The target is a bacterial phage ABA sandwich domain-containing protein.

Target sequence: MHFDNMIWRVFLEVNTRDKALKMISKIEQTLGHKIVLGTCERYWKDETLYEVDFTIPLNCSNIEQAVFKSLILANKINREWYVIGPYETQTNIWHFEGICSKPNFIGMNWANFIIENDIA

Starting nanobody, numbered sequentially along the chain: QVQLQESGGGLVQPGGSLRLSCAASGFSIFFYEMSWVRQAPGEGREWVSSIIARGDKIYYADSVKGRFTIARDNVKNTLYLLMDSLKSDDTAVYYCAREEFVRRPTSWGQGTQVTVSS

The two are predicted to dock like this:
Amino acid sequence: MHFDNMIWRVFLEVNTRDKALKMISKIEQTLGHKIVLGTCERYWKDETLYEVDFTIPLNCSNIEQAVFKSLILANKINREWYVIGPYETQTNIWHFEGICSKPNFIGMNWANFIIENDIA
Amino acid sequence: QVQLQESGGGLVQPGGSLRLSCAASGFSIFFYEMSWVRQAPGEGREWVSSIIARGDKIYYADSVKGRFTIARDNVKNTLYLLMDSLKSDDTAVYYCAREEFVRRPTSWGQGTQVTVSS
Repeated sequence: MHFDNMIWRVFLEVNTRDKALKMISKIEQTLGHKIVLGTCERYWKDETLYEVDFTIPLNCSNIEQAVFKSLILANKINREWYVIGPYETQTNIWHFEGICSKPNFIGMNWANFIIENDIA
Repeated sequence: QVQLQESGGGLVQPGGSLRLSCAASGFSIFFYEMSWVRQAPGEGREWVSSIIARGDKIYYADSVKGRFTIARDNVKNTLYLLMDSLKSDDTAVYYCAREEFVRRPTSWGQGTQVTVSS
């Protein structure tokens, strides 16, 4: 009931915010799933990158469904991910994370995701 | 769970060298953005260097570029800062940091003191 979101952080090799937004639209199309944009800012440590976070609604009731759905979505961006978990960090609070340092998505430099474990 | 422990600080003369270490536990440093940040007495924290994504991207503040080298040992799960040509301006407490995933605060170590004086 309580795996509501998959949260993404990506770095995009673009030099303007408008180009970053266009790439975010392409990511949404590739995922075939609605995304909710968070921040989209020039990365202060590397002016050639935009740092972007966004959320994908999962609406899963258990960790097994959340993990599987997350992996299906992640594989649309890249076929290989380093994964951490799933494991409980405390009773009924789960951690599952995927990391890809060189996604096979043009203009994407780095990507990672986590699943969000809601208590509601 | 996530723990970062810095070591290797000390007193050194100008022009000298030090190697700082940051032993990490509870996660693999290979897959995270790891940073060194320093704080001189009476000043705010100043970013020094970062290593991201399997070492593909390494960044330095202009003030240390060419003198400092960030490195990591994935077997020992330890981050390093190799400091050469040290100056009095490098005197500070040096902190190891893991940048957290979106919407989570940075994880910090306790710091190690570096003092550069003749």

Every structure here, and every gain, loss or neutral effect, is a computed estimate rather than a measurement.

## Variant 1: R54V

R54V, in the binder's CDR2, improves the modelled interface. The arginine rests against target S101, whereas valine meets target Y82 and I99, a hydrophobic patch that probably suits a compact, uncharged side chain. Binder F30 also gains contact with Y82. This variant becomes the working design.

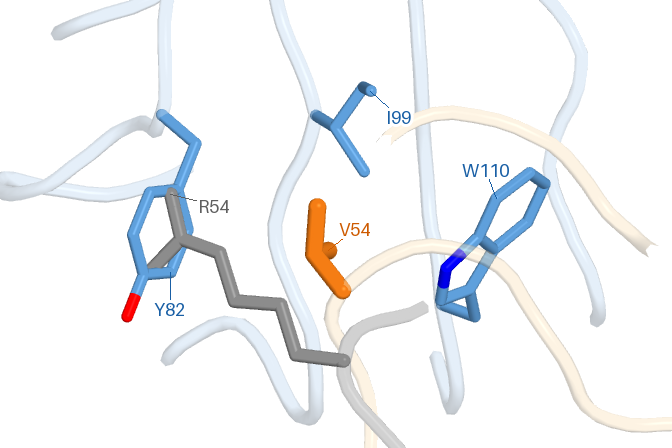
R54V near target Y82, I99 and W110, with the old binder overlaid on the new pose (old side chain gray, new orange, target residues blue). The close-ups each come from a single predicted structure, whose polar contacts are dashed; the text goes by what most predictions agree on, which may be fewer bonds.

## Variant 2: I52D

With I52D in CDR2, the modelled interface deteriorates sharply. Isoleucine lies against target W110, while the aspartate variant cannot be placed reliably. Putting a charge against that aromatic ring is a likely cost, and I52 stays.

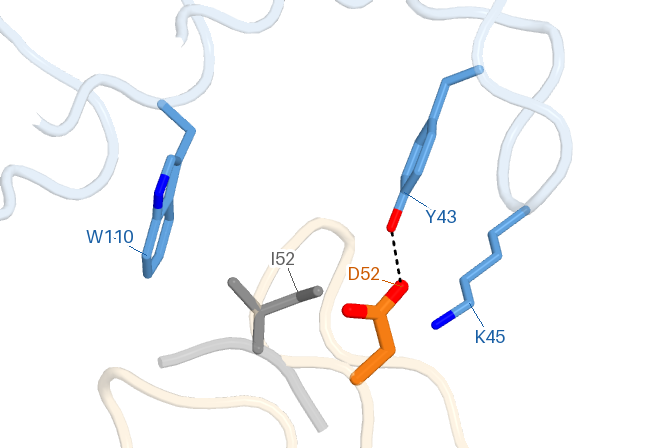
I52D with target Y43, K45 and W110.

## Variant 3: F31N and F101L

Pairing F31N in CDR1 with F101L in CDR3 makes the modelled interface deteriorate. Asparagine hydrogen-bonds to target Y82 and keeps I84 but loses I99. Leucine holds target N112 and I114 while giving up I7, W8, R9 and F113. Either loss could matter, and the pair is set aside.

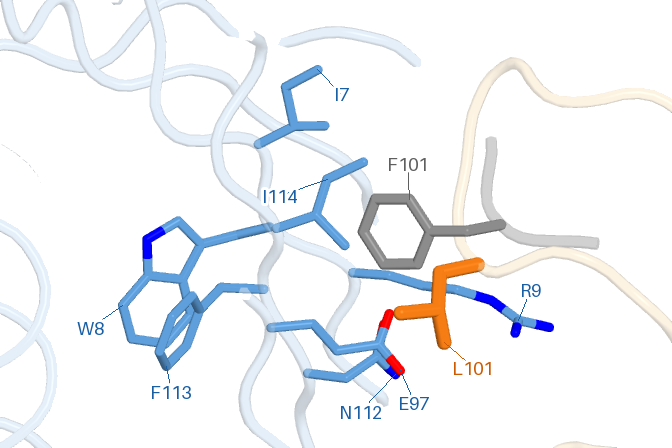
F101L with target I7, R9, N112 and I114.

## Variant 4: E33V and V54M

The modelled interface deteriorates with E33V in CDR1 and V54M in CDR2. V33 touches target W110 but cannot replace glutamate's salt bridges to target R9 and K45 or its hydrogen bond to Y43. Methionine keeps target I99 and loses Y82. Both may contribute, and neither is kept.

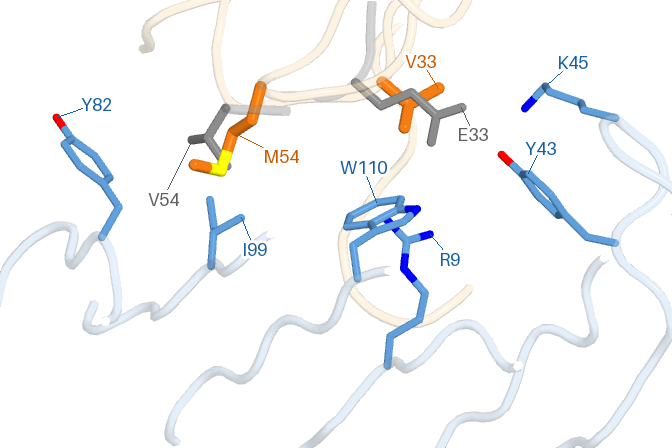
E33V and V54M with target R9, Y43, K45, Y82, I99 and W110.

## Variant 5: F31L and F101L

Together, F31L and F101L improve the modelled interface, and both enter the working design. L31 contacts target Y82 and I84, and L101 contacts target R9, N112 and I114, so each reaches less of the surface than phenylalanine does.

This variant differs from variant 3 only at binder position 31, where leucine evidently fares better than asparagine, probably because the patch is hydrophobic. The effect of F101L alone is unresolved.

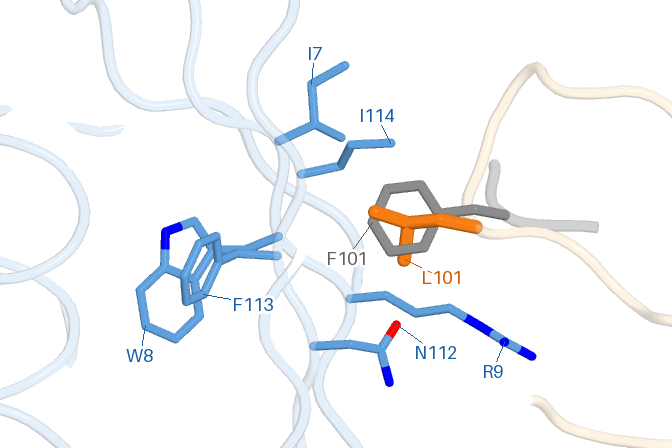
F101L among target I7, W8, R9, N112, F113 and I114.

## Variant 6: Y32L and E99Y

Y32L in CDR1 and E99Y in CDR3 cause a large deterioration in the modelled interface. Leucine loses tyrosine's contact with target I84. Binder Y99 leans on target R9, replacing an acid that grazes target K45. The whole binder also shifts, which makes blame hard to assign. Both mutations are dropped.

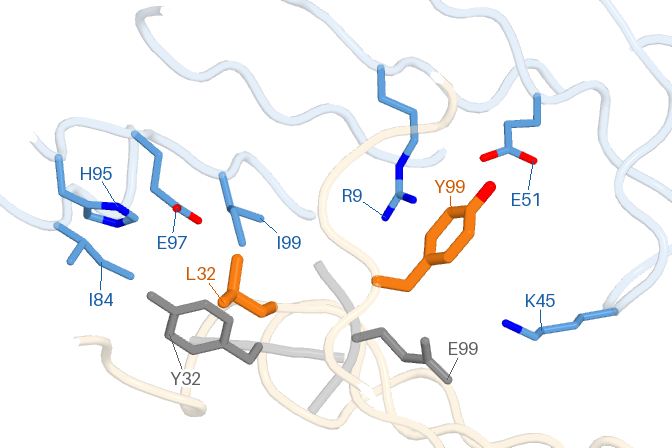
Y32L and E99Y with target R9, K45, I84, E97 and I99.

## Variant 7: L31K and V54I

Under L31K and V54I, the modelled interface deteriorates badly. Lysine retains target I84 but loses Y82, while isoleucine keeps target Y82 and I99 and trades S101 for W110. A charge on the hydrophobic patch is a plausible culprit, though extra bulk at 54 may also hurt. Neither carries forward.

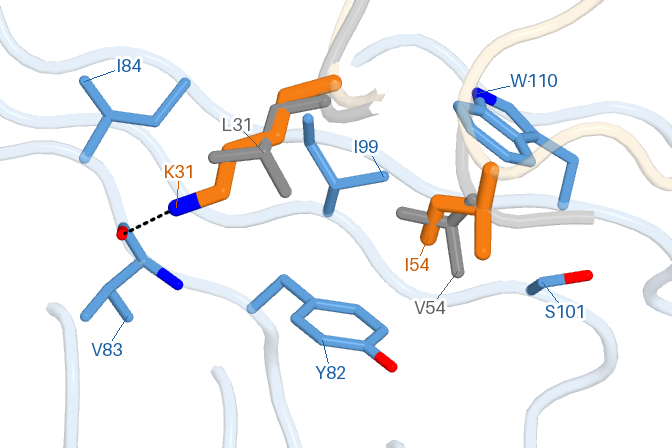
L31K and V54I with target Y82, I84, I99 and W110.

## Variant 8: Y59F and V102I

Y59F in CDR2 and V102I in CDR3 leave the modelled interface about the same. Phenylalanine loses the hydrogen bond to target D46, yet still lies against Y43, K45 and D46 and adds W110. Isoleucine firms up a marginal contact with target I7. The hydroxyl may be dispensable, or the effects may cancel. The working design is unchanged.

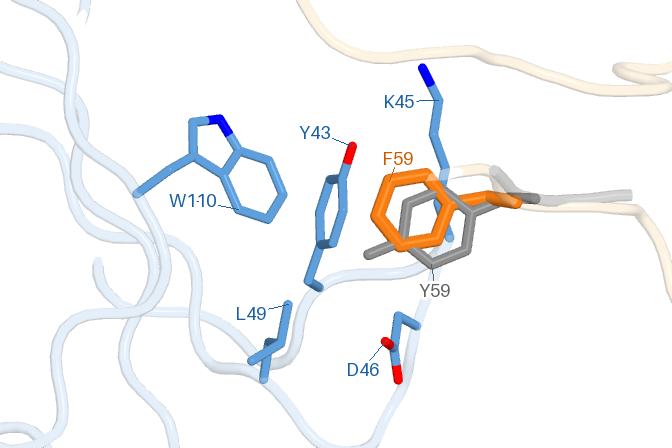
Y59F with target Y43, K45, D46 and W110.

## Variant 9: E33D and G55S

The modelled interface deteriorates steeply when E33D is combined with G55S in CDR2. Aspartate keeps the charge but loses the salt bridges to target R9 and K45, suggesting that glutamate's extra reach matters. Serine finds no lasting partner where glycine skims target S101. Both are discarded.

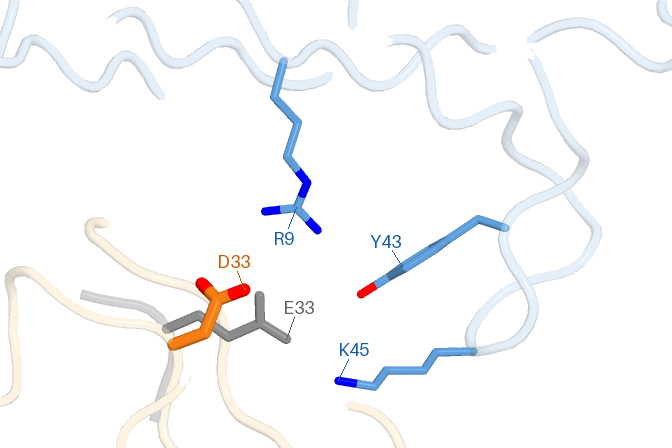
E33D with target R9, Y43 and K45.

## Variant 10: Y32G and Y59F

Combining Y32G with Y59F makes the modelled interface deteriorate severely, so neither is kept. Glycine gives up the contact with target I84, and phenylalanine again loses the hydrogen bond to target D46. Since Y59F is tolerated in variant 8, removing the ring at 32 is the likelier cause.

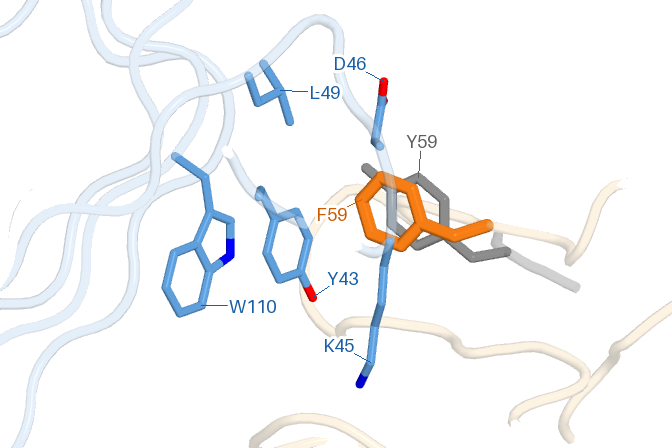
Y59F beside target Y43, K45, D46 and L49.

## Variant 11: Y59N and L101I

Y59N and L101I bring a major deterioration of the modelled interface. Asparagine loses target Y43 and the hydrogen bond to D46. Isoleucine adds target I7, W8 and F113, but elsewhere binder V54 leaves target Y82 and I99. Broader contact in one loop apparently cannot offset losses in another, and the working design stands.

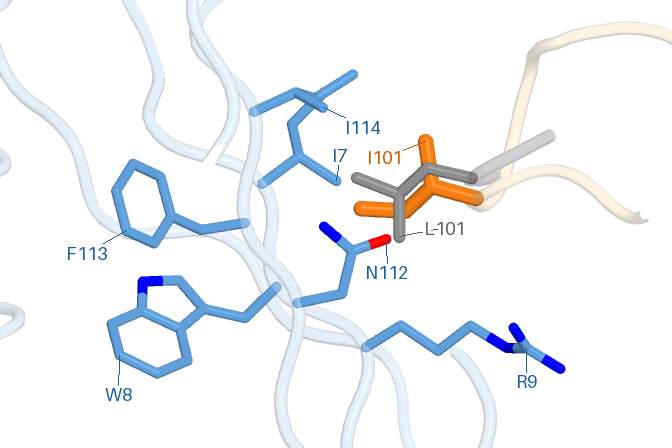
L101I with target I7, W8, R9, N112, F113 and I114.

## Variant 12: G55M

With G55M, the modelled interface holds roughly steady. Where glycine only brushes target S101, methionine reaches F11, N109 and W110. However, binder L31 and Y32 lose target I84, and binder I52 swaps target W110 for F11. Gains and losses seem to balance, and the mutation is not adopted.

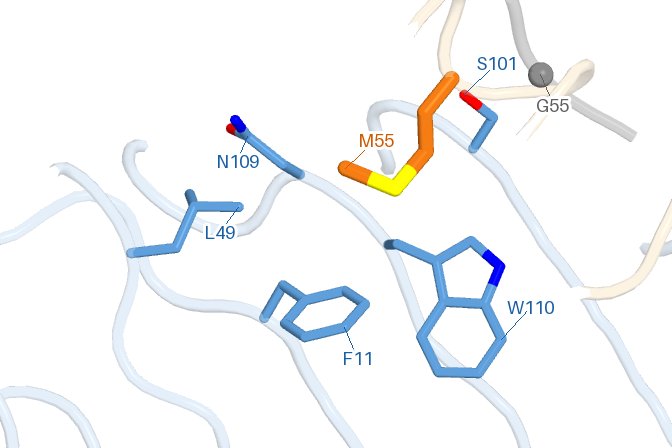
G55M with target F11, S101, N109 and W110.

## Variant 13: A53Y

The modelled interface deteriorates with A53Y in CDR2. Alanine hardly reaches target I99, while tyrosine settles against target Y82. Binder V54 loses that same residue, and binder K57 loses target N109 and W110, so the ring may displace its neighbours. Alanine stays.

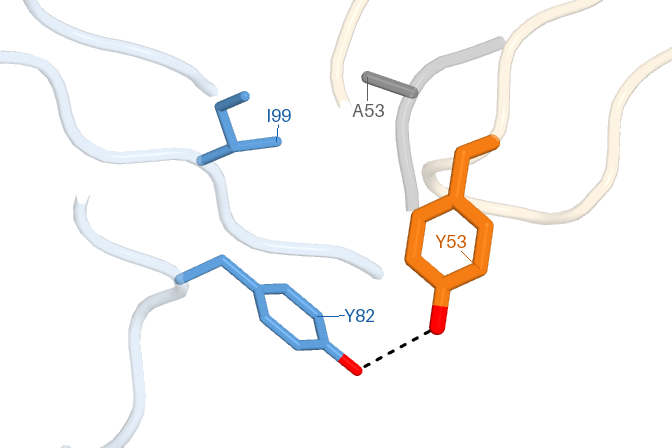
A53Y with target Y82 and I99.

## Variant 14: A53K

A53K makes the modelled interface deteriorate drastically and is rejected. No dependable pose emerges, so there are no new contacts to explain the result. A long, charged side chain may fit poorly in alanine's spot beside target I99.

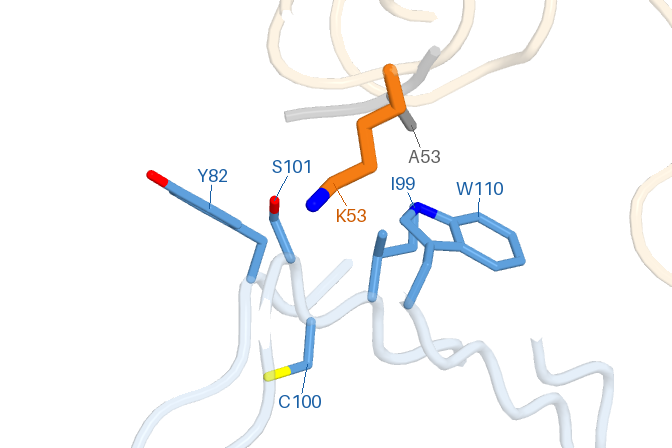
A53K with target Y82, I99, S101 and W110.

## Variant 15: G55V and V102N

The modelled interface improves with G55V and V102N. V55 nestles against target S101 and W110, and N102 against target I7 and I114, where the old residues make only glancing contact. Fuller packing at either site could explain the gain. Both mutations join the working design.

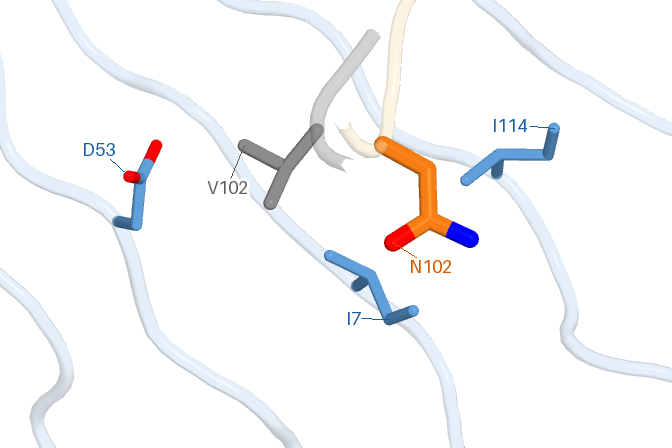
V102N with target I7, D53 and I114.

## Variant 16: V54L and L101S

After V54L and L101S, the modelled interface deteriorates greatly. Serine abandons leucine's contacts with target N112, F113 and I114 and scarcely reaches R9. L54 adds target C100 and S101, but binder V55 loses its packing. The small polar residue at 101 is a reasonable suspect, though not isolated here. Neither is retained.

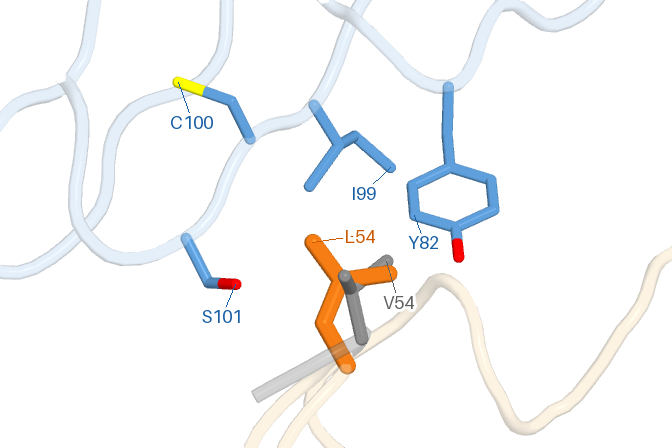
V54L with target Y82, I99, C100 and S101.

## Variant 17: N102V and R104K

The CDR3 mutations N102V and R104K make little difference to the modelled interface. Valine keeps target I7 and exchanges I114 for R9. Lysine has no stable contact, and arginine only skirts target H95 and I114. The working design stays, and the tolerated reversal at 102 hints that G55V drives the gain in variant 15.

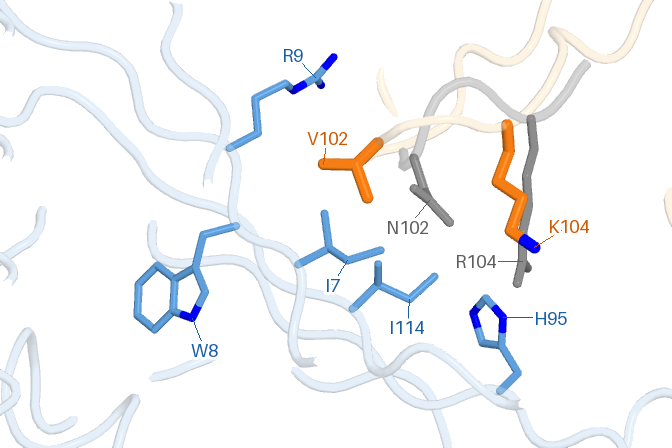
N102V and R104K with target I7, R9, H95 and I114.

## Variant 18: N102D

The modelled interface is essentially unchanged by N102D. Aspartate keeps target I114, loses I7 and sits near the negative charge of target E116. Tolerating even this suggests that binder position 102 is permissive. Asparagine remains.

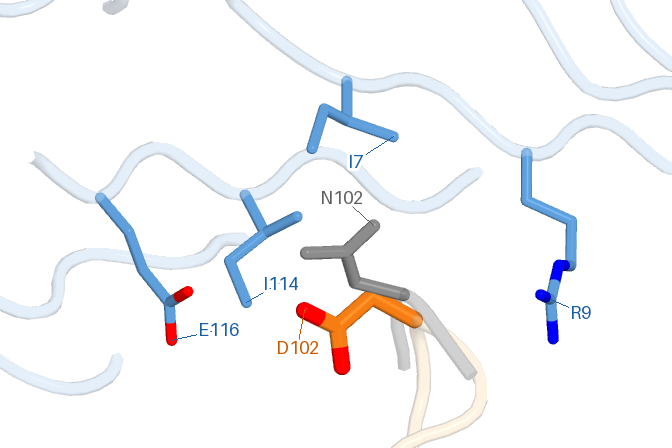
N102D with target I7, R9, I114 and E116.

## Variant 19: I52L and V55I

With I52L and V55I, the modelled interface deteriorates sharply. Both positions lose target W110, as does binder K57, although I55 keeps target S101. Both new residues are hydrophobic, so shape probably matters around this tryptophan. Neither is carried forward.

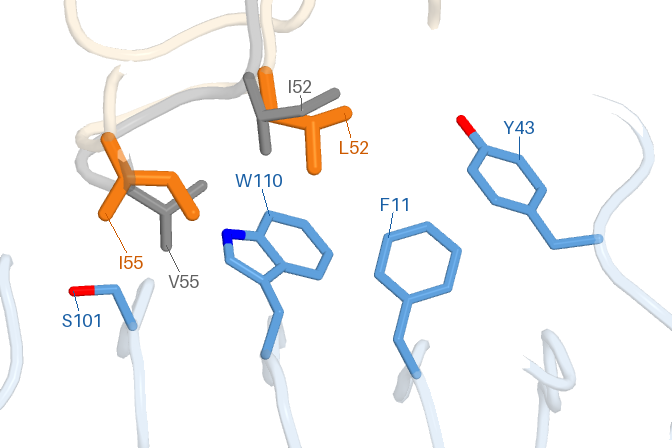
I52L and V55I with target F11, Y43, S101 and W110.

## What the predictions favor

The best design is variant 15, carrying F31L, R54V, G55V, F101L and V102N. Its modelled interface improves greatly on the start and is predicted with moderate confidence.

Final sequence: QVQLQESGGGLVQPGGSLRLSCAASGFSIFLYEMSWVRQAPGEGREWVSSIIAVVDKIYYADSVKGRFTIARDNVKNTLYLLMDSLKSDDTAVYYCAREELNRRPTSWGQGTQVTVSS

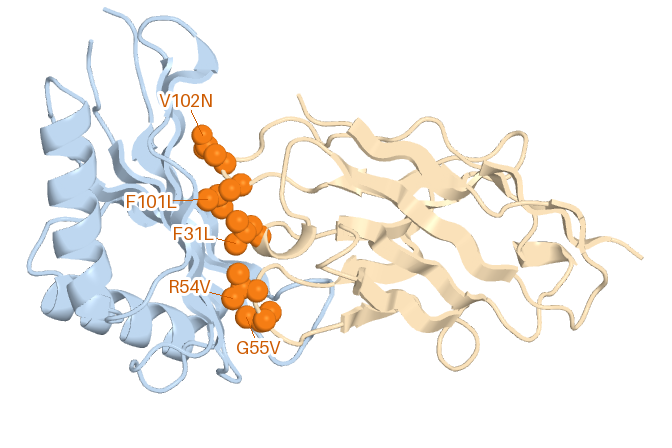
The final complex, with the target pale blue, the binder pale orange and side chains that differ from the start as orange spheres.

On the target's strands, the predictions favor well-fitted hydrophobic side chains. Binder L31, Y32 and V54, helped by F30, cover target Y82, I84 and I99. Binder I52 and V55 meet target W110, and binder L101 lies across target R9 and N112 to I114.

At the target's Y43 to D46 loop, they favor glutamate at binder position 33, long enough to pair with target K45, and an aromatic ring at 59, supported by binder W47 and S50. Binder position 102 accepts varied chemistry.

The predictions argue against aspartate at binder position 52, bulk at 53 and polar residues at 31. On the less direct evidence of paired mutations, they also disfavor shortening E33, removing the ring at 32 or 59, enlarging V54, reshaping I52 or placing serine at 101.